# Nanobody substitutions against flagellar protein FliT

The target is flagellar protein FliT from Enterobacterales.

Target sequence: MYGLPPLLQAYHQVLALSERMRDLAQQEQWEALIALEVDYLTAVSNTAQLMSPSEPTPAQQNQLRQIIQQILGNEAEVKKQLQARMDELRQLIGNGNRQQALSHAYGQFTGEILLPGEHL

Starting nanobody (VHH), numbered sequentially along the chain: QLQLVESGGGLVQPGGSLRLSCEASGFIFELFDMGWYRQAPGKQRELVAFISTSGSTNYADSVKGRFTISRDNAKNTVYLQMNSLRPEDTAIYYCAARLPLFSSNKRYWGKGTPVTVSS

Predicted starting complex, target first:
């Protein structure tokens, strides 16, 4: 395939992984979801390293917009499912190890914009 | 190439007002969270104000009630209205952008616009 920019290819990889994560979360396959953590974060990191010095064409911008919007939608679904499962486990006796694993994955995936006093 | 260009800084007397602007190019602005940071001489850069893609805002305690962040997605611009300025607000003000993907810590920075509050 001629002409597909490396940045667009990197976002397609993130999209594919985010779709797998969404499906795994909806199927409640939590261990498999957690196992995707490193692959997903690596794919996201690659997009930051590939920011092009040249401006994308309007057609490329539209493609990127659509891909990124789909990724954000998949991430929102994963976040929602993780939060719901963490709440469910908090109410169950004897589930500390599972809740700790999900809380760790939630923190690794979701990250927060830092507000004053949060990290310094 | 992704660029953020700040403007609107300058010299102002205590109690005065300034409005900073940050125009973005080279990326899809409506997908980014935007923020204003500042760095005074000898100090670390600190978050001043934040606005999400949906318009939700947060402020540093030191500026609440005096500063207002806003965005205009049609103009690819984020604003910081600074009222009741104090000498301690003196700093270089930087615009920042972040795509809110999971665990993305990458921020894109402008070159900064200086603000001096003094008599």
């Amino acid at each position: 395939m001629y002409g597909l920019p490396p940045l667009l290819q990197a976002y397609h990889q993130v999209l594919a992984l985010s779709e797998r994560m969404r499906d795994l979360a909806q199927q409640e396959q939590w261990e498999a979801l957690i196992a995707l953590e490193v692959d997903y974060l690596t794919a996201v990191s690659n997009t930051a390293q590939l920011m092009s010095p040249s401006e994308p064409t309007p057609a490329q911008q539209n493609q990127l917009r659509q891909i990124i919007q789909q990724i954000l939608g998949n991430e929102a679904e994963v976040k929602k499912q993780l939060q719901a499962r963490m709440d469910e486990l908090r109410q169950l006796i004897g589930n500390g190890n599972r809740q700790q694993a999900l809380s760790h994955a939630y923190g690794q995936f979701t990250g927060e914009i830092l507000l004053p006093g949060e990290h310094l | 190439q992704l660029q953020l260009v700040e403007s609107g800084g300058g010299l102002v007397q205590p109690g005065g007002s300034l409005r900073l602007s940050c125009e973005a190019s080279g990326f899809i602005f409506e997908l980014f969270d935007m923020g204003w940071y500042r760095q005074a001489p000898g100090k670390q850069r600190e978050l001043v104000a934040f606005i999400s893609t949906s318009g939700s805002t947060n402020y540093a305690d030191s500026v609440k009630g005096r500063f207002t962040i806003s965005r205009d997605n049609a103009k690819n611009t984020v604003y910081l209205q600074m009222n009741s300025l104090r000498p301690e607000d003196t700093a270089i003000y930087y615009c920042a952008a972040r795509l809110p993907l999971f665990s993305s810590n990458k921020r894109y920075w402008g070159k900064g616009t200086p603000v001096t509050v003094s008599s």

All structures and binding effects described here are computed, not measured.

## 1. E30R/F102L

E30R/F102L sharply decreases predicted affinity, so the starting nanobody remains the working design. Binder E30 forms a salt bridge with target R65, which an arginine would probably repel. Binder F102 lies against target M21, Y40, F109 and their neighbours, a surface that leucine may cover less well. The candidate has no reliable pose, and either substitution could be responsible.

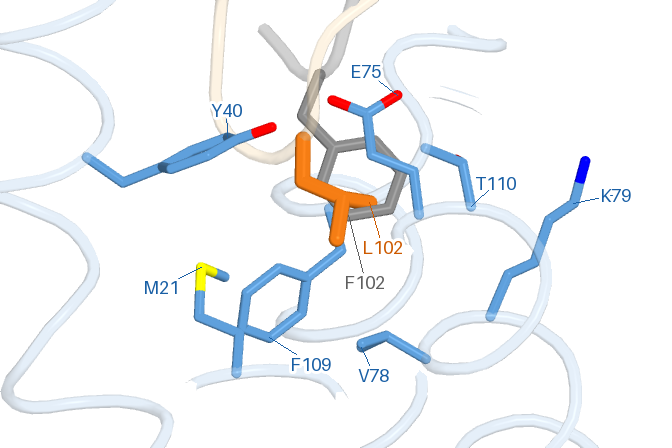
F102L near target M21, Y40 and F109, with the old side chain gray, the new one orange and target residues blue. Throughout, dashed lines are the polar contacts of just the one model drawn; the text follows the consensus of the predictions, so the two can differ.

## 2. G26H/L101R

Predicted affinity falls with G26H/L101R. Binder G26 only grazes target E55 and P56, whereas L101 in CDR3 rests against target V44, I71, L72 and E75. That largely nonpolar patch may accommodate a charge poorly, although no dependable pose is available to check this.

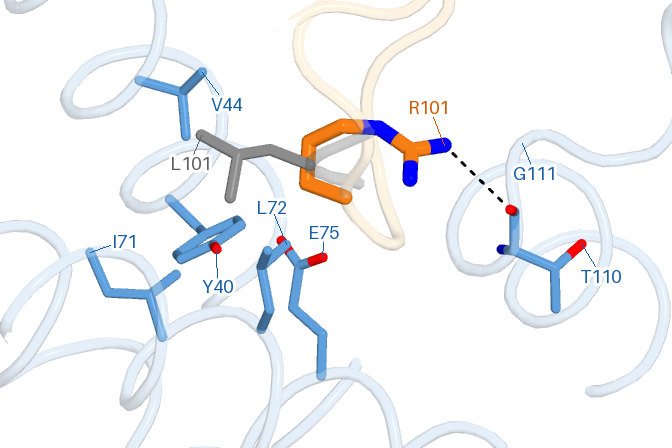
L101R among target V44, I71, L72 and E75.

## 3. S103L/R107L

The modelled interface deteriorates with S103L/R107L, both in CDR3. Binder S103 hydrogen-bonds to the backbone of target Q108, while binder R107 hardly reaches the target. Leucine has no hydroxyl to make that bond, a plausible cost, but the candidate cannot be placed with confidence.

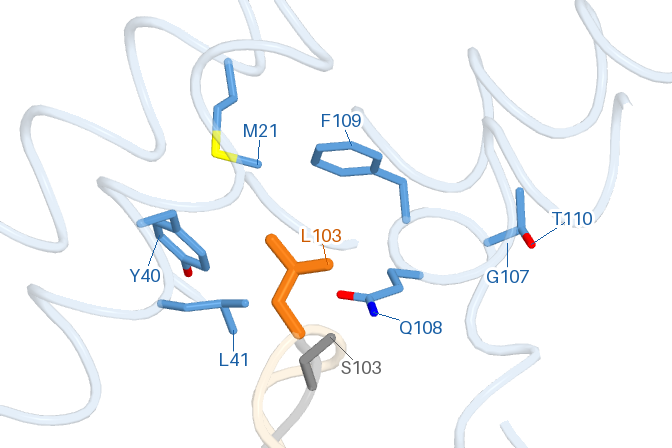
S103L beside target L41, Q108 and F109.

## 4. F102L/S103L

Combining F102L/S103L decreases predicted affinity. The binder gives up both the aromatic ring lying against target Y40 and F109 and the hydroxyl that bonds to target Q108. Either loss could matter, and the new contacts are uncertain.

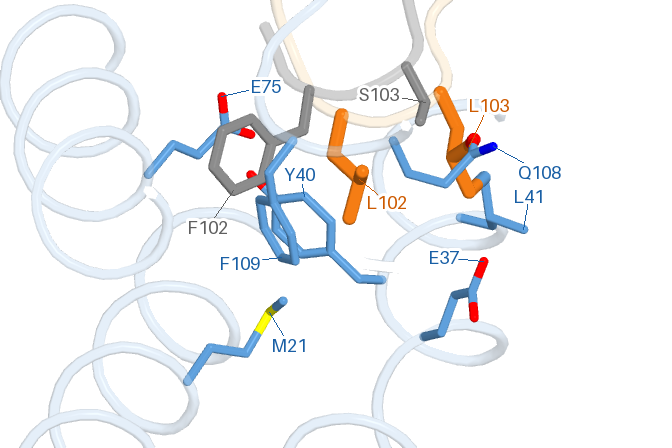
F102L/S103L near target Y40, L41, Q108 and F109.

## 5. N58T/F102L

With N58T/F102L, predicted affinity falls. Binder N58 in CDR2 touches target L115 in the working design, but the candidate yields no trustworthy pose. All three candidates containing F102L fare worse, which casts suspicion on that substitution without isolating it.

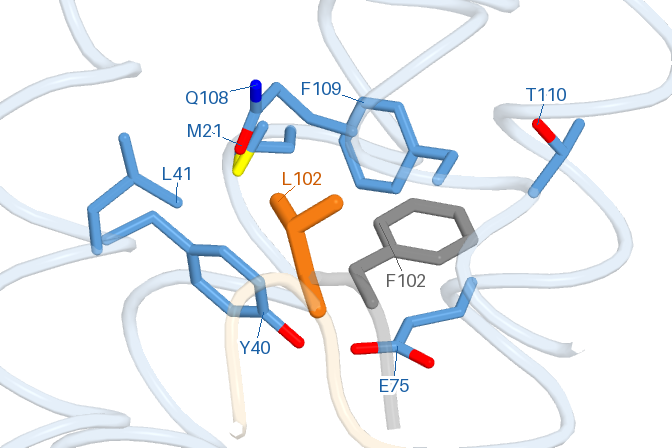
F102L beside target M21, Y40, E75 and F109.

## 6. F102R/S104N

F102R/S104N greatly increases predicted affinity and becomes the working design. Binder R102 retains the contacts with target Y40 and F109 and the backbone hydrogen bond to target E75. It gives up several others but adds a salt bridge with target E37. Arginine may suit this site because its long stem can pack while its charged tip reaches the acid.

Binder N104 meets target V44, where serine has no lasting contact, so the credit cannot go to one substitution. Elsewhere, the binder gains contacts with target L115 and L120, while its L101 leaves target E75 and its S103 loses a backbone hydrogen bond with target F109.

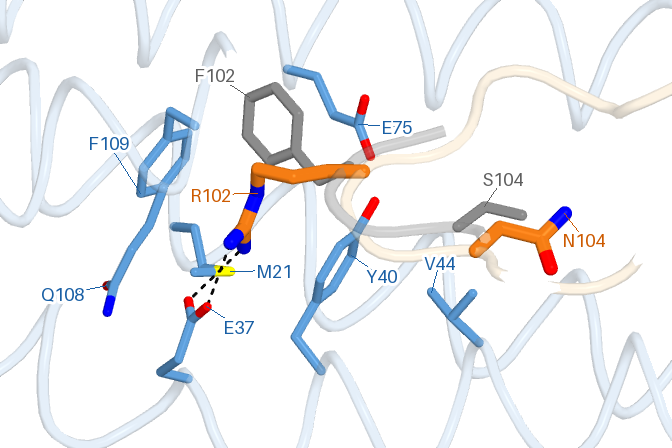
F102R/S104N with target E37, Y40, V44 and F109.

## 7. Y59R/L99E

Predicted affinity falls steeply with Y59R/L99E. Binder Y59 in CDR2 merely brushes target L120, but L99 in CDR3 sits against target Y11 and I68. Burying a carboxylate on that hydrophobic surface is the likelier problem, though the candidate's placement is unresolved.

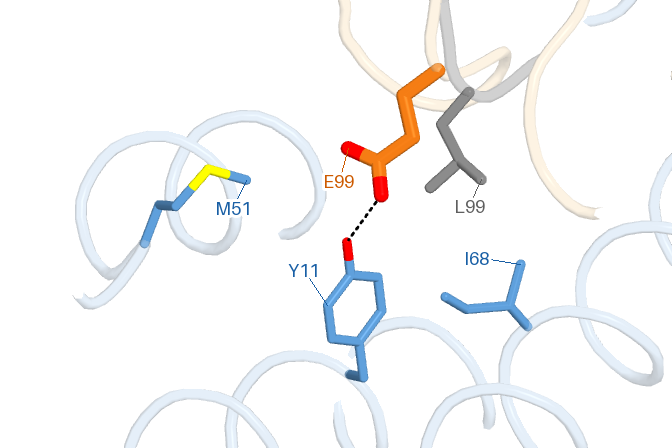
L99E near target Y11, M51 and I68.

## 8. E30D/S103T

E30D/S103T leaves predicted affinity essentially unchanged and is not carried forward. Binder D30, though shorter than glutamate, preserves the salt bridge with target R65. In the working design, binder S103 now hydrogen-bonds to target E112; threonine leans on target L41 instead. Binder N58 also loses touch with target L120. These conservative substitutions appear to be tolerated together.

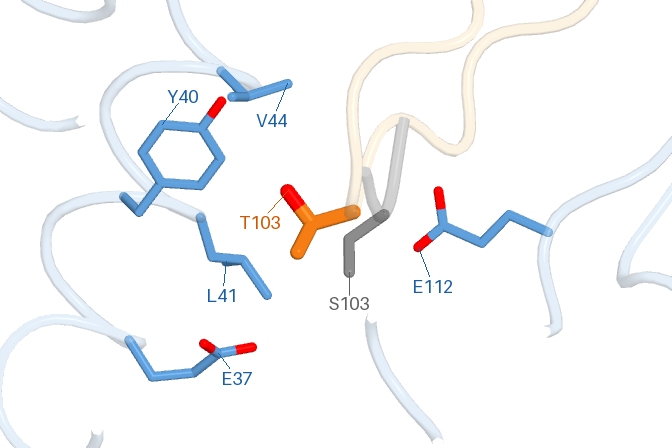
S103T near target L41 and E112.

## 9. E30Y/R107I

The modelled interface deteriorates severely under E30Y/R107I. Tyrosine cannot replace the charge that pairs binder E30 with target R65, and isoleucine may not reach target L115 as binder R107 does. Without a credible pose, both explanations remain tentative.

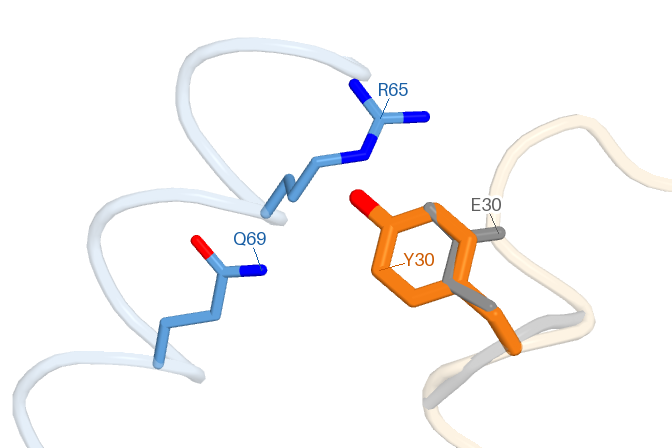
E30Y laid onto the working design's pose, beside target R65 and Q69.

## 10. R102H/N105V

R102H/N105V brings a large decrease in predicted affinity. The binder shifts: H102 hydrogen-bonds to target T47 and touches target A48, and the salt bridge with target E37 is gone. Binder position 105 moves from target L115 to S45, and binder L99 loses target Y11 and I68. Histidine, shorter and mostly neutral, may be unable to anchor CDR3 as arginine does.

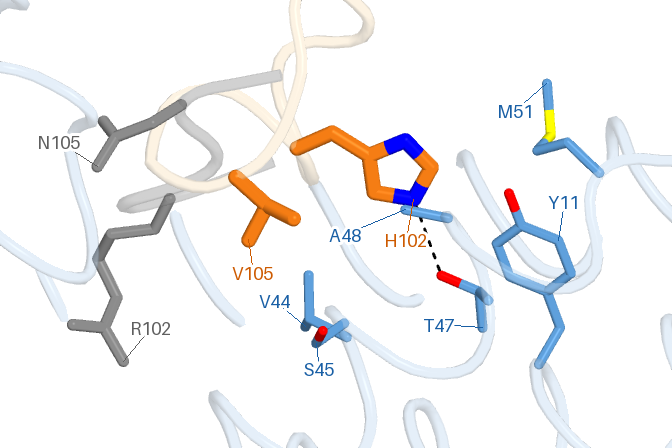
R102H/N105V near target S45, T47 and A48, with the old binder laid onto the new pose.

## 11. N58T/R102L

Predicted affinity decreases with N58T/R102L. Binder L102 keeps the contact with target Y40 and the backbone hydrogen bond to target E75, but loses target E37 and F109. This is consistent with a role for arginine's reach and charge, although N58T also removes a contact with target L120.

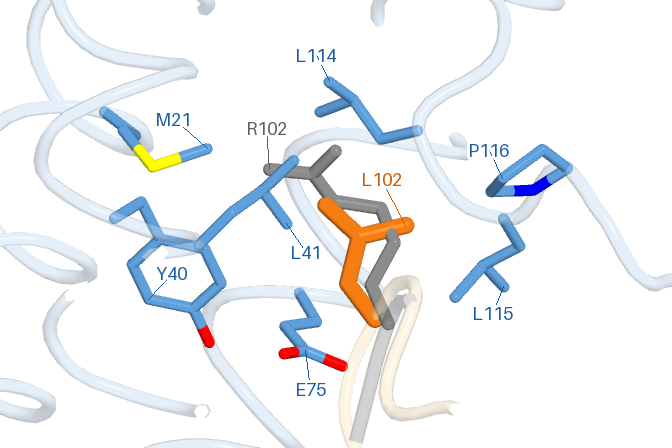
R102L beside target M21, Y40 and E75.

## 12. I28N/L31M

For I28N/L31M, predicted affinity falls sharply. In CDR1, I28 rests on target Q61 and L64, and L31 on target R65 and I68. Asparagine brings a polar amide to this helix face, and methionine is longer and more flexible than leucine. Either might disturb the fit, but no convincing pose emerges.

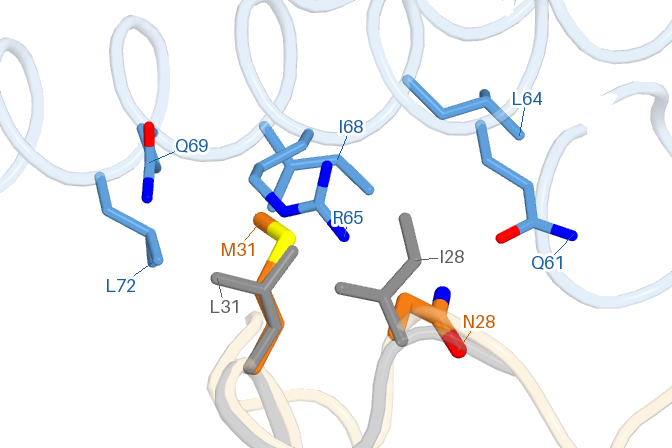
I28N/L31M laid onto the working design's pose, near target Q61, L64, R65 and I68.

## 13. L31A/Y59Q

The modelled interface deteriorates greatly with L31A/Y59Q. Binder A31 scarcely reaches target I68 and no longer meets target R65. Binder I28 loses target Q61, and new contacts from binder F27 to target P56 and L64 do not compensate. Since Y59Q removes only a glancing contact with target L120, the lost bulk of leucine is the more probable cause.

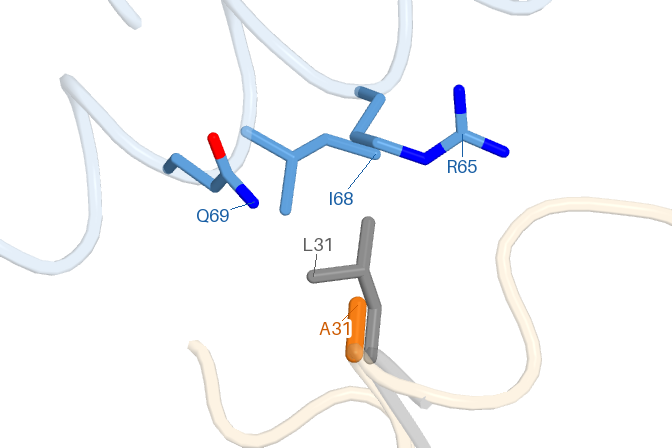
L31A opposite target R65, I68 and Q69.

## 14. I28P/R107I

Predicted affinity rises with I28P/R107I, and both substitutions join the working design. Binder P28 keeps target Q61 and exchanges target L64 for R65, while neighbouring binder F27 gains target L64 and I68. Proline restricts the backbone and may hold CDR1 in a shape that presents this ring well. Binder I107 loses arginine's contact with target L115, so the contacts point toward I28P without separating the two effects.

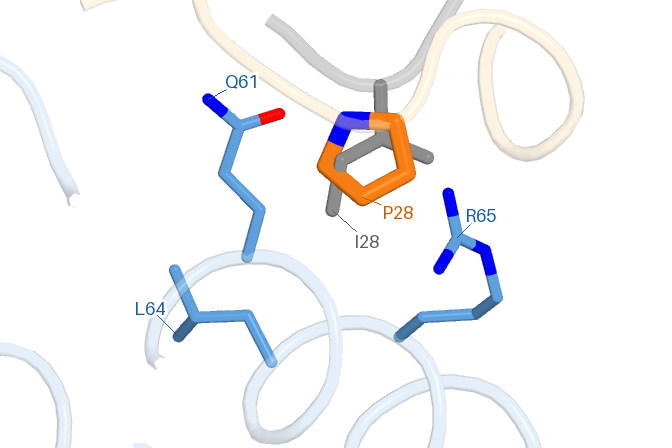
I28P beside target Q61, L64 and R65.

## 15. L99V/K106A

L99V/K106A strongly decreases predicted affinity. The pose shifts, and binder V99 keeps target I68 but loses target Y11. Binder A106 still touches target A48, as lysine does. Valine may be too short to span the hydrophobic patch, though removing lysine's length and charge could also contribute.

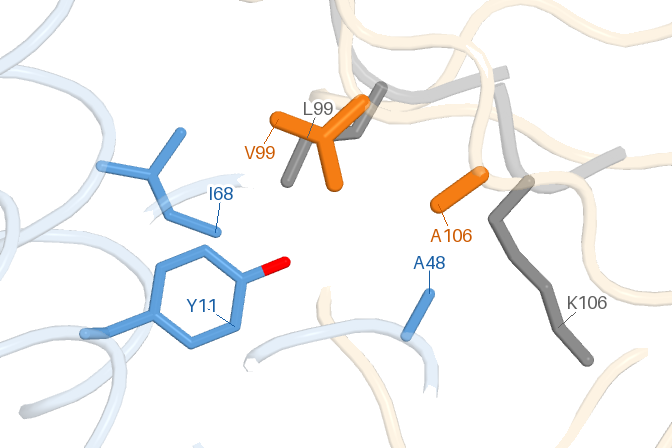
L99V/K106A with target Y11, A48 and I68.

## 16. F27Y/L31I

With F27Y/L31I, the modelled interface deteriorates sharply. Binder F27 nestles against target Y11, L64 and I68, whereas tyrosine, in a shifted pose, only skims target L7, Y11 and S52. Binder I31 retains target I68 but loses target R65 and Q69. The fit here may be too close for an added hydroxyl or a relocated branch.

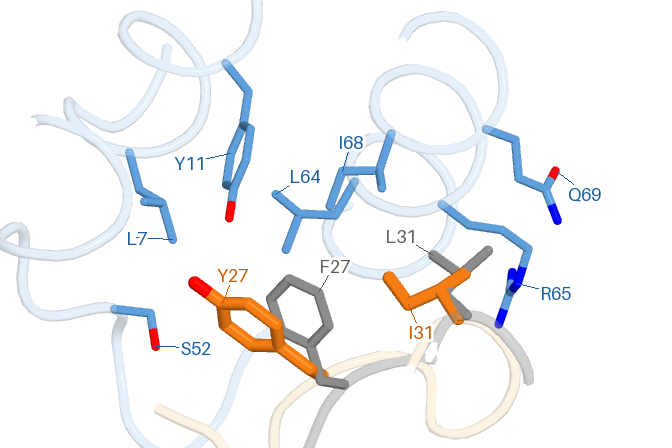
F27Y/L31I near target Y11, L64, R65 and I68.

## 17. F27Q/L101F

F27Q/L101F produces a large fall in predicted affinity. Glutamine replaces the binder ring facing target Y11, L64 and I68 with a polar group, while phenylalanine may crowd the site of binder L101 at target V44, I71 and L72. The candidate's pose is too uncertain to tell which matters more.

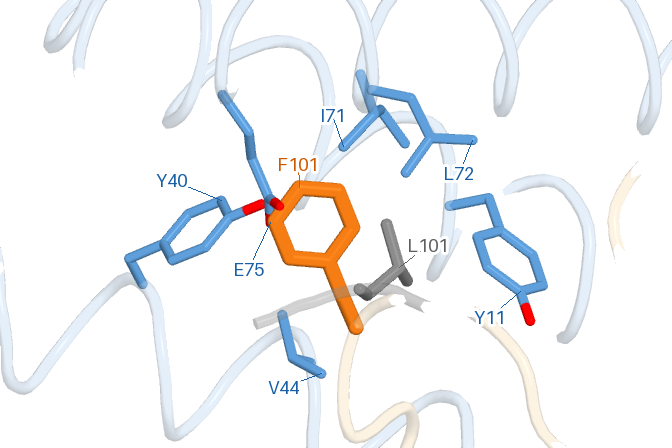
L101F laid onto the working design's pose, among target V44, I71 and L72.

## What the predictions favor against FliT

The best design overall is candidate 14, which carries I28P/F102R/S104N/R107I. Its predicted affinity is far above that of the starting nanobody, and its interface is modelled with moderate confidence.

Final sequence: QLQLVESGGGLVQPGGSLRLSCEASGFPFELFDMGWYRQAPGKQRELVAFISTSGSTNYADSVKGRFTISRDNAKNTVYLQMNSLRPEDTAIYYCAARLPLRSNNKIYWGKGTPVTVSS

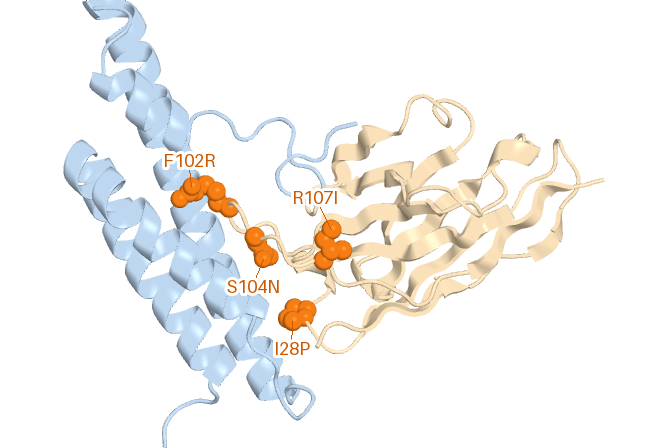
The final complex, with the target pale blue, the binder pale orange and side chains that differ from the start as orange spheres.

Every candidate changes two positions, so individual preferences are inferences. The predictions favor a closely fitted hydrophobic core on the binder: phenylalanine at 27 and leucines at 31 and 99 around target I68, with another leucine at 101 against target V44, I71 and L72. Proline at binder position 28 appears to support this arrangement.

They also favor two charge pairs: an acid at binder position 30, either glutamate or aspartate, facing target R65, and arginine at binder position 102 reaching target E37 while lying against target Y40 and F109. Candidates are predicted to bind more weakly when they remove either charge, put polar or charged groups into the core, or alter the size or branching of its side chains, so these are the changes to avoid.